Researcher: The target is ubiquitin-conjugating enzyme E2 U, isoform 5: MHGRAYLLLHRDFCDLKENNYKGITAKPVSEDMMEWEVEIEGLQNSVWQGLVFQLTIHFTSEYNYAPPVVKFITIPFHPNVDPHTGQPCIDFLDNPEKWNTNYTLSSILLALQVMLSNPVLENPVNLEAARILVKDESLYRTILRLFNRPLQMKDDSQELPKDPRKCISAQSSKFHWTVLQMEENGSTASERMEFKMKNLSLEAA

The starting nanobody, numbered sequentially along its chain: EVQLVESGGGVVQPGGSLRLSCVASRISIRDNQMAWYRQTPGNQRDWLATINVRSGAWYADSVKGRFTVSRDNAKNTVYLQMNSLRPEDTALYYCRDDWYGYWGQGTLVTVSS

All structures and effects on binding here are computed predictions, not measurements.

After Asn52→Ser in CDR2, how well does the nanobody bind?

Modeller: Better than before, by prediction. Asn52 hydrogen-bonds to the side chain and backbone of target Asp94. Serine gives up the backbone bond but keeps the other and nestles against Asp94, so a smaller polar group seems to fit better. Ser52 enters the working design.

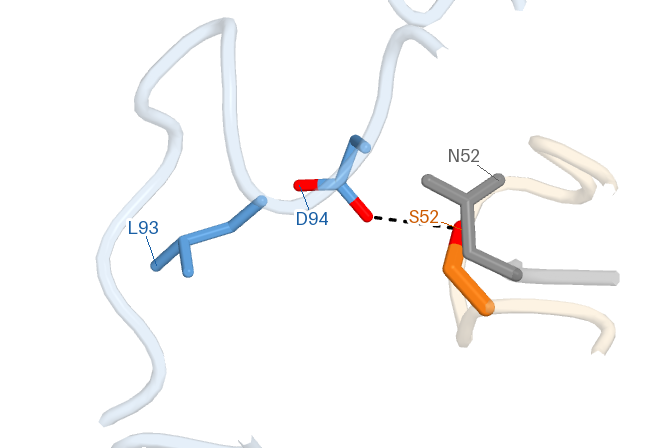
Asn52→Ser near target Leu93 and Asp94, with the old side chain gray, the new one orange and target residues blue. These views use one predicted model apiece and draw its polar contacts as dashes; the text goes by what most predictions agree on, which may be fewer bonds.

Researcher: Evaluate Arg96→Leu in CDR3: better, worse or equivalent?

Modeller: A worse predicted binder. Arg96 only grazes target Thr60, and leucine makes no lasting contact. So small a change hardly explains the drop. Arginine stays.

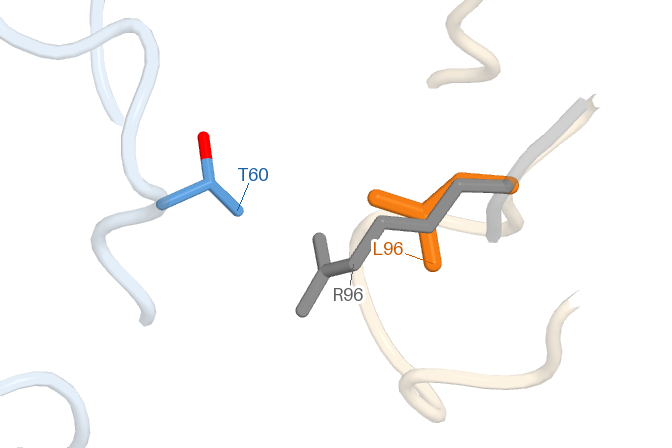
Arg96→Leu near target Thr60.

Researcher: Is Arg54→Asp, in CDR2, a poorer binder than the working design?

Modeller: Yes, it is predicted to be far poorer. Arg54 forms a salt bridge with target Asp94, hydrogen-bonds to the target's Pro88 backbone and lies against its Cys89 and Cys167. Aspartate loses these and probably repels Asp94, which also loses its bond to binder Ser52. Arginine stays.

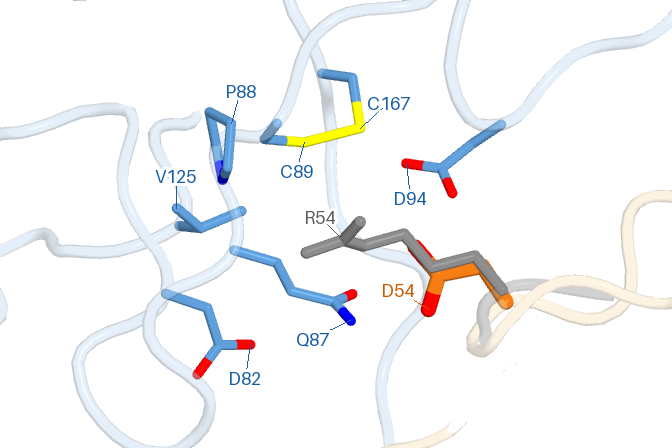
Arg54→Asp with target Pro88, Cys89, Asp94 and Cys167.

Researcher: Does Trp58→Met in CDR2 gain or lose affinity?

Modeller: It loses a great deal of predicted affinity. Trp58 spreads across target Ala66, Pro67, Leu93 through Pro96, and the target's Trp99. With methionine, no reliable binding arrangement emerges. A thin, flexible chain presumably cannot replace the broad ring, so tryptophan stays.

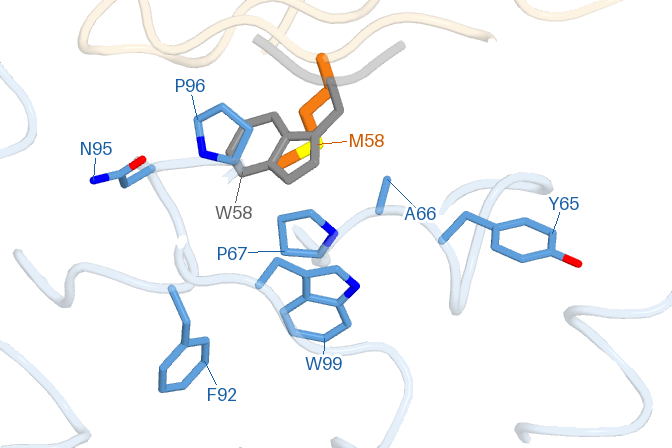
Trp58→Met with target Ala66, Pro67, Asn95, Pro96 and Trp99.

Researcher: With Arg30→Lys in CDR1, would you call the binder stronger or weaker?

Modeller: Neither; modelled binding is comparable. Both residues are positive and neither holds a steady contact with the target. The working design keeps arginine.

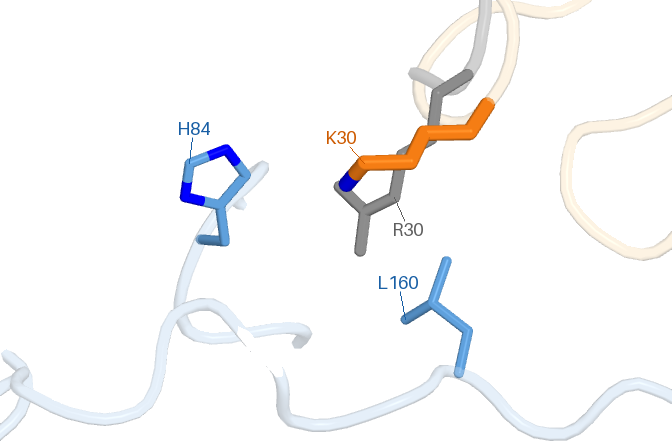
Arg30→Lys with target His84 and Leu160.

Researcher: Rate Thr50→Ala in CDR2: helps, hurts or neutral?

Modeller: It hurts predicted binding badly. Alanine lacks the hydroxyl that bonds to target Glu62. Binder Tyr37, Trp47 and Trp58 also lose contacts with target Ser61, Tyr65 and Trp99, respectively. Although binder Asp31 gains a backbone hydrogen bond to target Lys71, threonine seems needed to seat this face, and it stays.

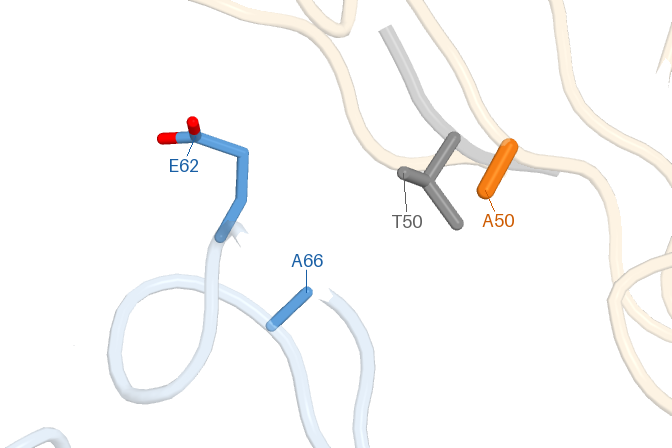
Thr50→Ala with target Glu62 and Ala66.

Researcher: How well does it bind after Gln33→Trp in CDR1?

Modeller: Far less well, by prediction. Gln33 rests against target Val69, whereas the tryptophan variant has no dependable placement on the target. The rigid ring may be too wide here. The mutation is dropped.

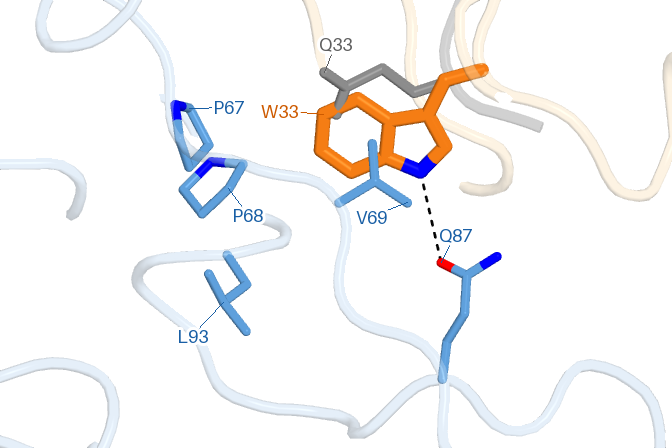
Gln33→Trp with target Pro67, Pro68 and Val69.

Researcher: How do you evaluate Arg30→Pro in CDR1?

Modeller: A better predicted binder. Like arginine, proline has no steady target contact, but binder Gln33 gains a hydrogen bond to the backbone of target Pro67. Proline may restrain the loop in a useful shape, which lysine would not. Pro30 joins Ser52 in the working design.

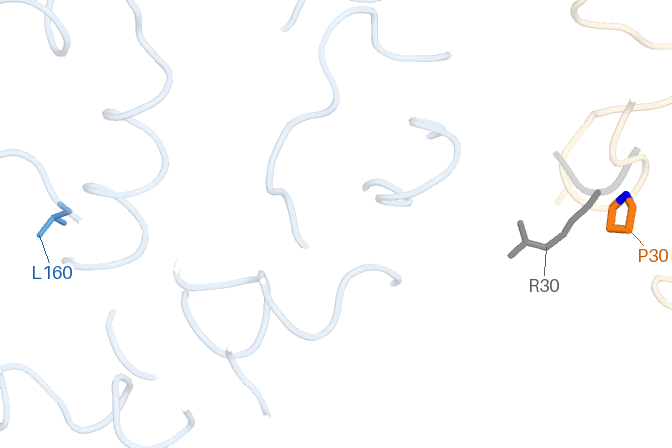
Arg30→Pro with target Leu160.

Researcher: Does Arg54→Leu in CDR2 make a poorer binder?

Modeller: Yes, much poorer in the prediction. Leucine still touches target Asp94 but loses the salt bridge and the contacts with target Pro88 and Cys89. Together with the aspartate round, this suggests that avoiding repulsion is not enough: arginine's charge and reach matter. It stays.

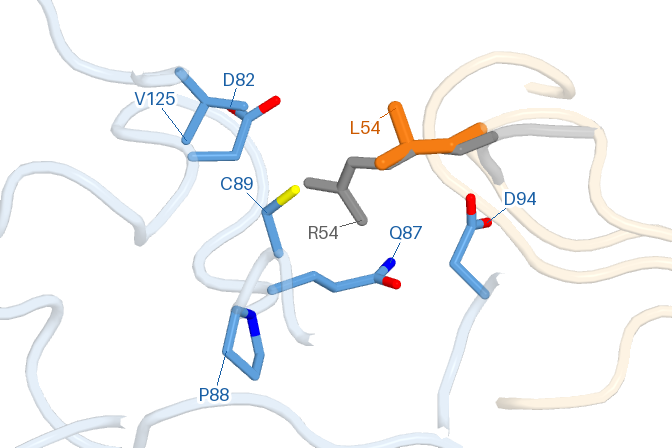
Arg54→Leu with target Pro88, Cys89 and Asp94.

Researcher: Explain whether Gln33→Arg in CDR1 gains or loses affinity.

Modeller: It gains predicted affinity. Arginine retains glutamine's contacts with target Val69 and the Pro67 backbone, adding a hydrogen bond to target Thr60 and a salt bridge with target Glu62. Unlike tryptophan, it is slender and flexible, which probably lets its charge reach that acid. Arg33 is carried forward.

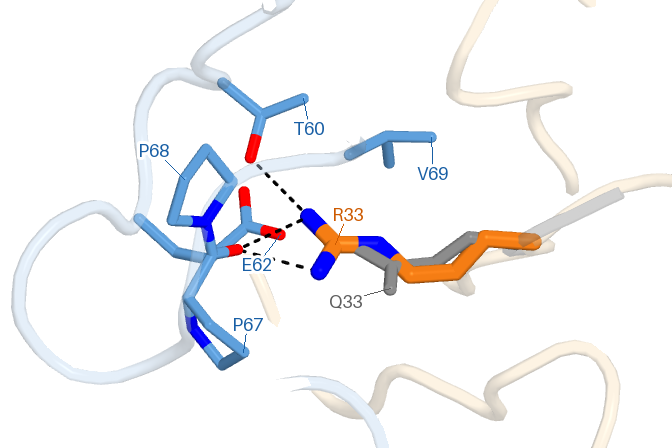
Gln33→Arg with target Thr60, Glu62, Pro67 and Val69.

Researcher: If Ser52→Val were made in CDR2, would binding be stronger or weaker?

Modeller: Much weaker, as modelled, with no trustworthy bound arrangement. Serine and the earlier asparagine both hydrogen-bond to target Asp94. Valine's branched, nonpolar side chain cannot, which likely accounts for the loss. Serine stays.

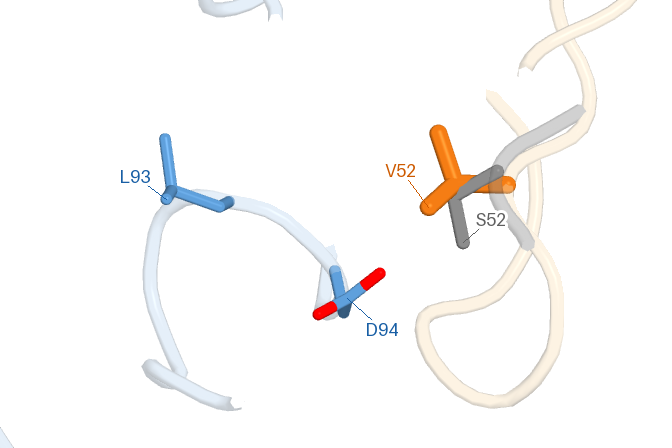
Ser52→Val, overlaid on the earlier design's pose, with target Leu93 and Asp94.

Researcher: How do you rate Ala57→Leu in CDR2?

Modeller: It hurts considerably, by prediction. Both residues merely brush target Pro96, so the contacts offer no explanation. Alanine stays.

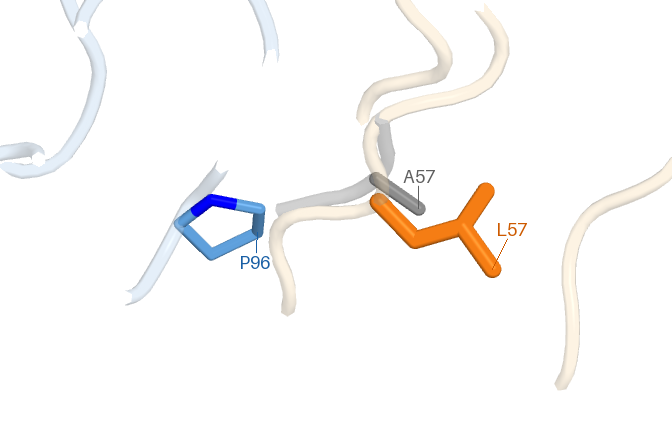
Ala57→Leu near target Pro96.

Researcher: After the binder's Trp99→Glu in CDR3, how well does it bind?

Modeller: It is expected to bind far less well. Tryptophan covers target Thr56, His58, Val69 and Lys71, with a backbone hydrogen bond to His58. Glutamate contacts only Lys71, forming a salt bridge that apparently cannot repay the lost packing. Tryptophan stays.

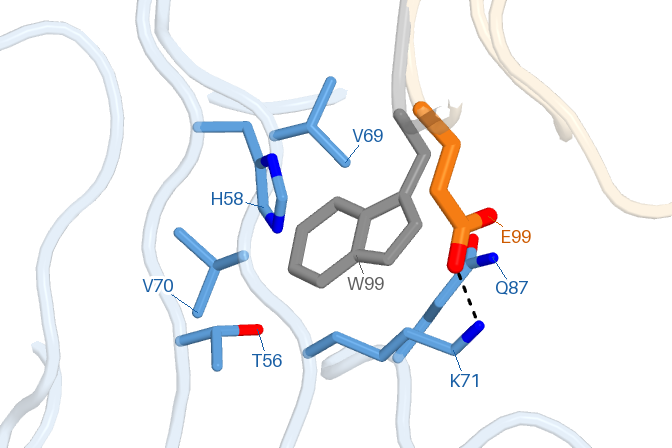
Trp99→Glu with target Thr56, His58, Val69 and Lys71.

Researcher: Is Arg96→Trp in CDR3 better, worse or equivalent?

Modeller: A far worse predicted binder. The ring presses on target Thr60, which arginine only skims, but binder Arg33 and Asp98 lose their own contacts with it. Crowding may contribute, and since leucine also fared worse, arginine may support nearby residues. It stays.

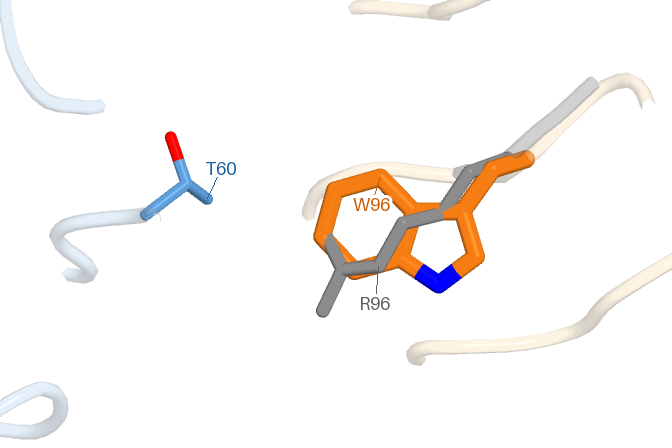
Arg96→Trp near target Thr60.

Researcher: Is Gly56→Ser, in CDR2, poorer than the working design?

Modeller: Yes, far poorer by prediction. Glycine lightly touches target Asp94 and Pro96; serine bonds to the Asp94 backbone and leans on Pro96. However, binder Ser52 loses packing against Asp94, and binder Trp58 loses target Asn95 and Trp99. Even a small side chain may shift this loop, so glycine stays.

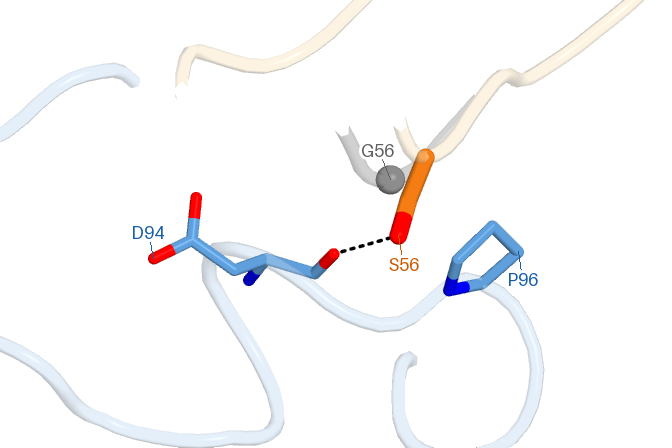
Gly56→Ser with target Asp94 and Pro96.

Researcher: Is affinity gained or lost with Val53→Leu in CDR2?

Modeller: Predicted affinity falls sharply. Valine scarcely meets target Gln87 and Asp94. Leucine settles against Gln87, but binder Ser52's hydrogen bond moves from the side chain of Asp94 to its backbone. The extra length may nudge the loop out of place. Valine stays.

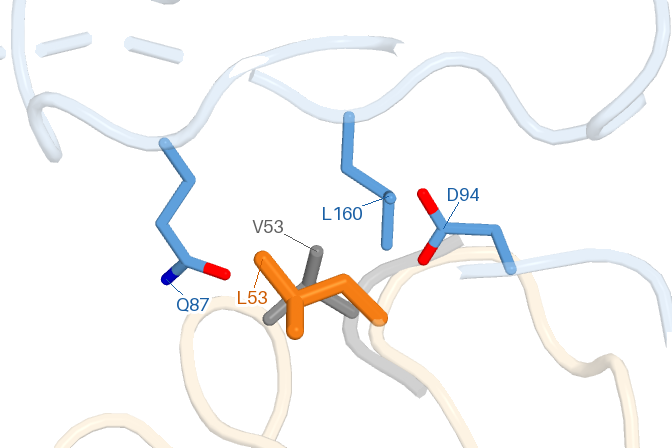
Val53→Leu with target Gln87 and Asp94.

Researcher: Would Thr50→Arg in CDR2 give a stronger or weaker binder?

Modeller: A much weaker one, as computed. Arginine replaces threonine's hydrogen bond to target Glu62 with a salt bridge, but binder Arg33 loses its links to target Glu62 and Thr60, and binder Trp47 leaves target Tyr65. Binder Tyr37 gains packing on Glu62 and binder Ser52 a bond to the target's Asp94 backbone, evidently too little. The arginines probably compete; given the alanine round, this position seems to need something small and polar. Threonine stays.

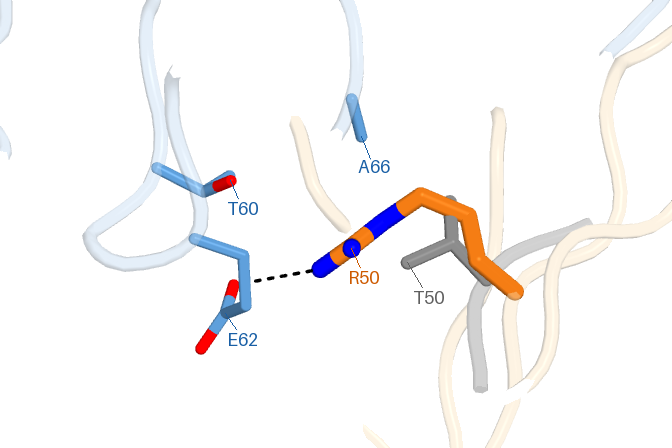
Thr50→Arg with target Thr60, Glu62 and Ala66.

Researcher: Which design is best overall?

Modeller: The one carrying Arg30→Pro + Gln33→Arg + Asn52→Ser, predicted to bind far better than the start, with a confidently modelled interface: EVQLVESGGGVVQPGGSLRLSCVASRISIPDNRMAWYRQTPGNQRDWLATISVRSGAWYADSVKGRFTVSRDNAKNTVYLQMNSLRPEDTALYYCRDDWYGYWGQGTLVTVSS

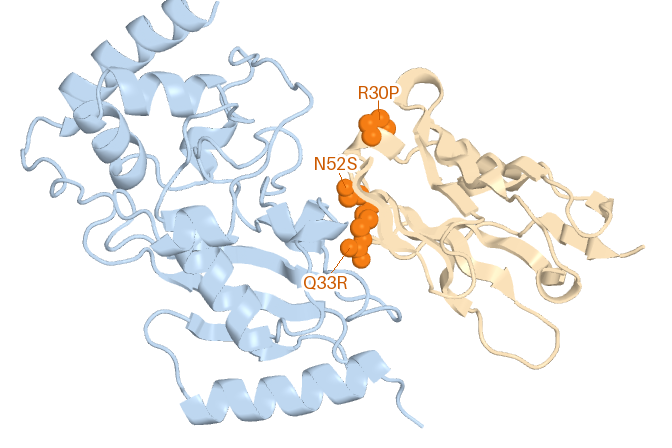
The final complex, with the target pale blue, the binder pale orange and side chains that differ from the start as orange spheres.

Researcher: What does this target want from a binder?

Modeller: The predictions favor pairing each of the target's acids Glu62 and Asp94 with an arginine and a small hydroxyl side chain: binder Arg33 and Thr50 for Glu62, binder Arg54 and Ser52 for Asp94. They also favor broad aromatic rings, with binder Trp58 over the target's Pro67 and Pro96, and binder Trp99 over its His58 and Val69. Framework Tyr37 and Trp47 add contacts around target Glu62, though neither is varied here.

At the binder's margins, they favor proline at 30, arginine at 96, and compact Val53, Gly56 and Ala57. They argue against enlarging those compact residues, putting a wide ring at 33, removing the polar groups at 50, 52 or 54, or crowding target Glu62 with a second arginine. New contacts tend not to pay when they displace established ones.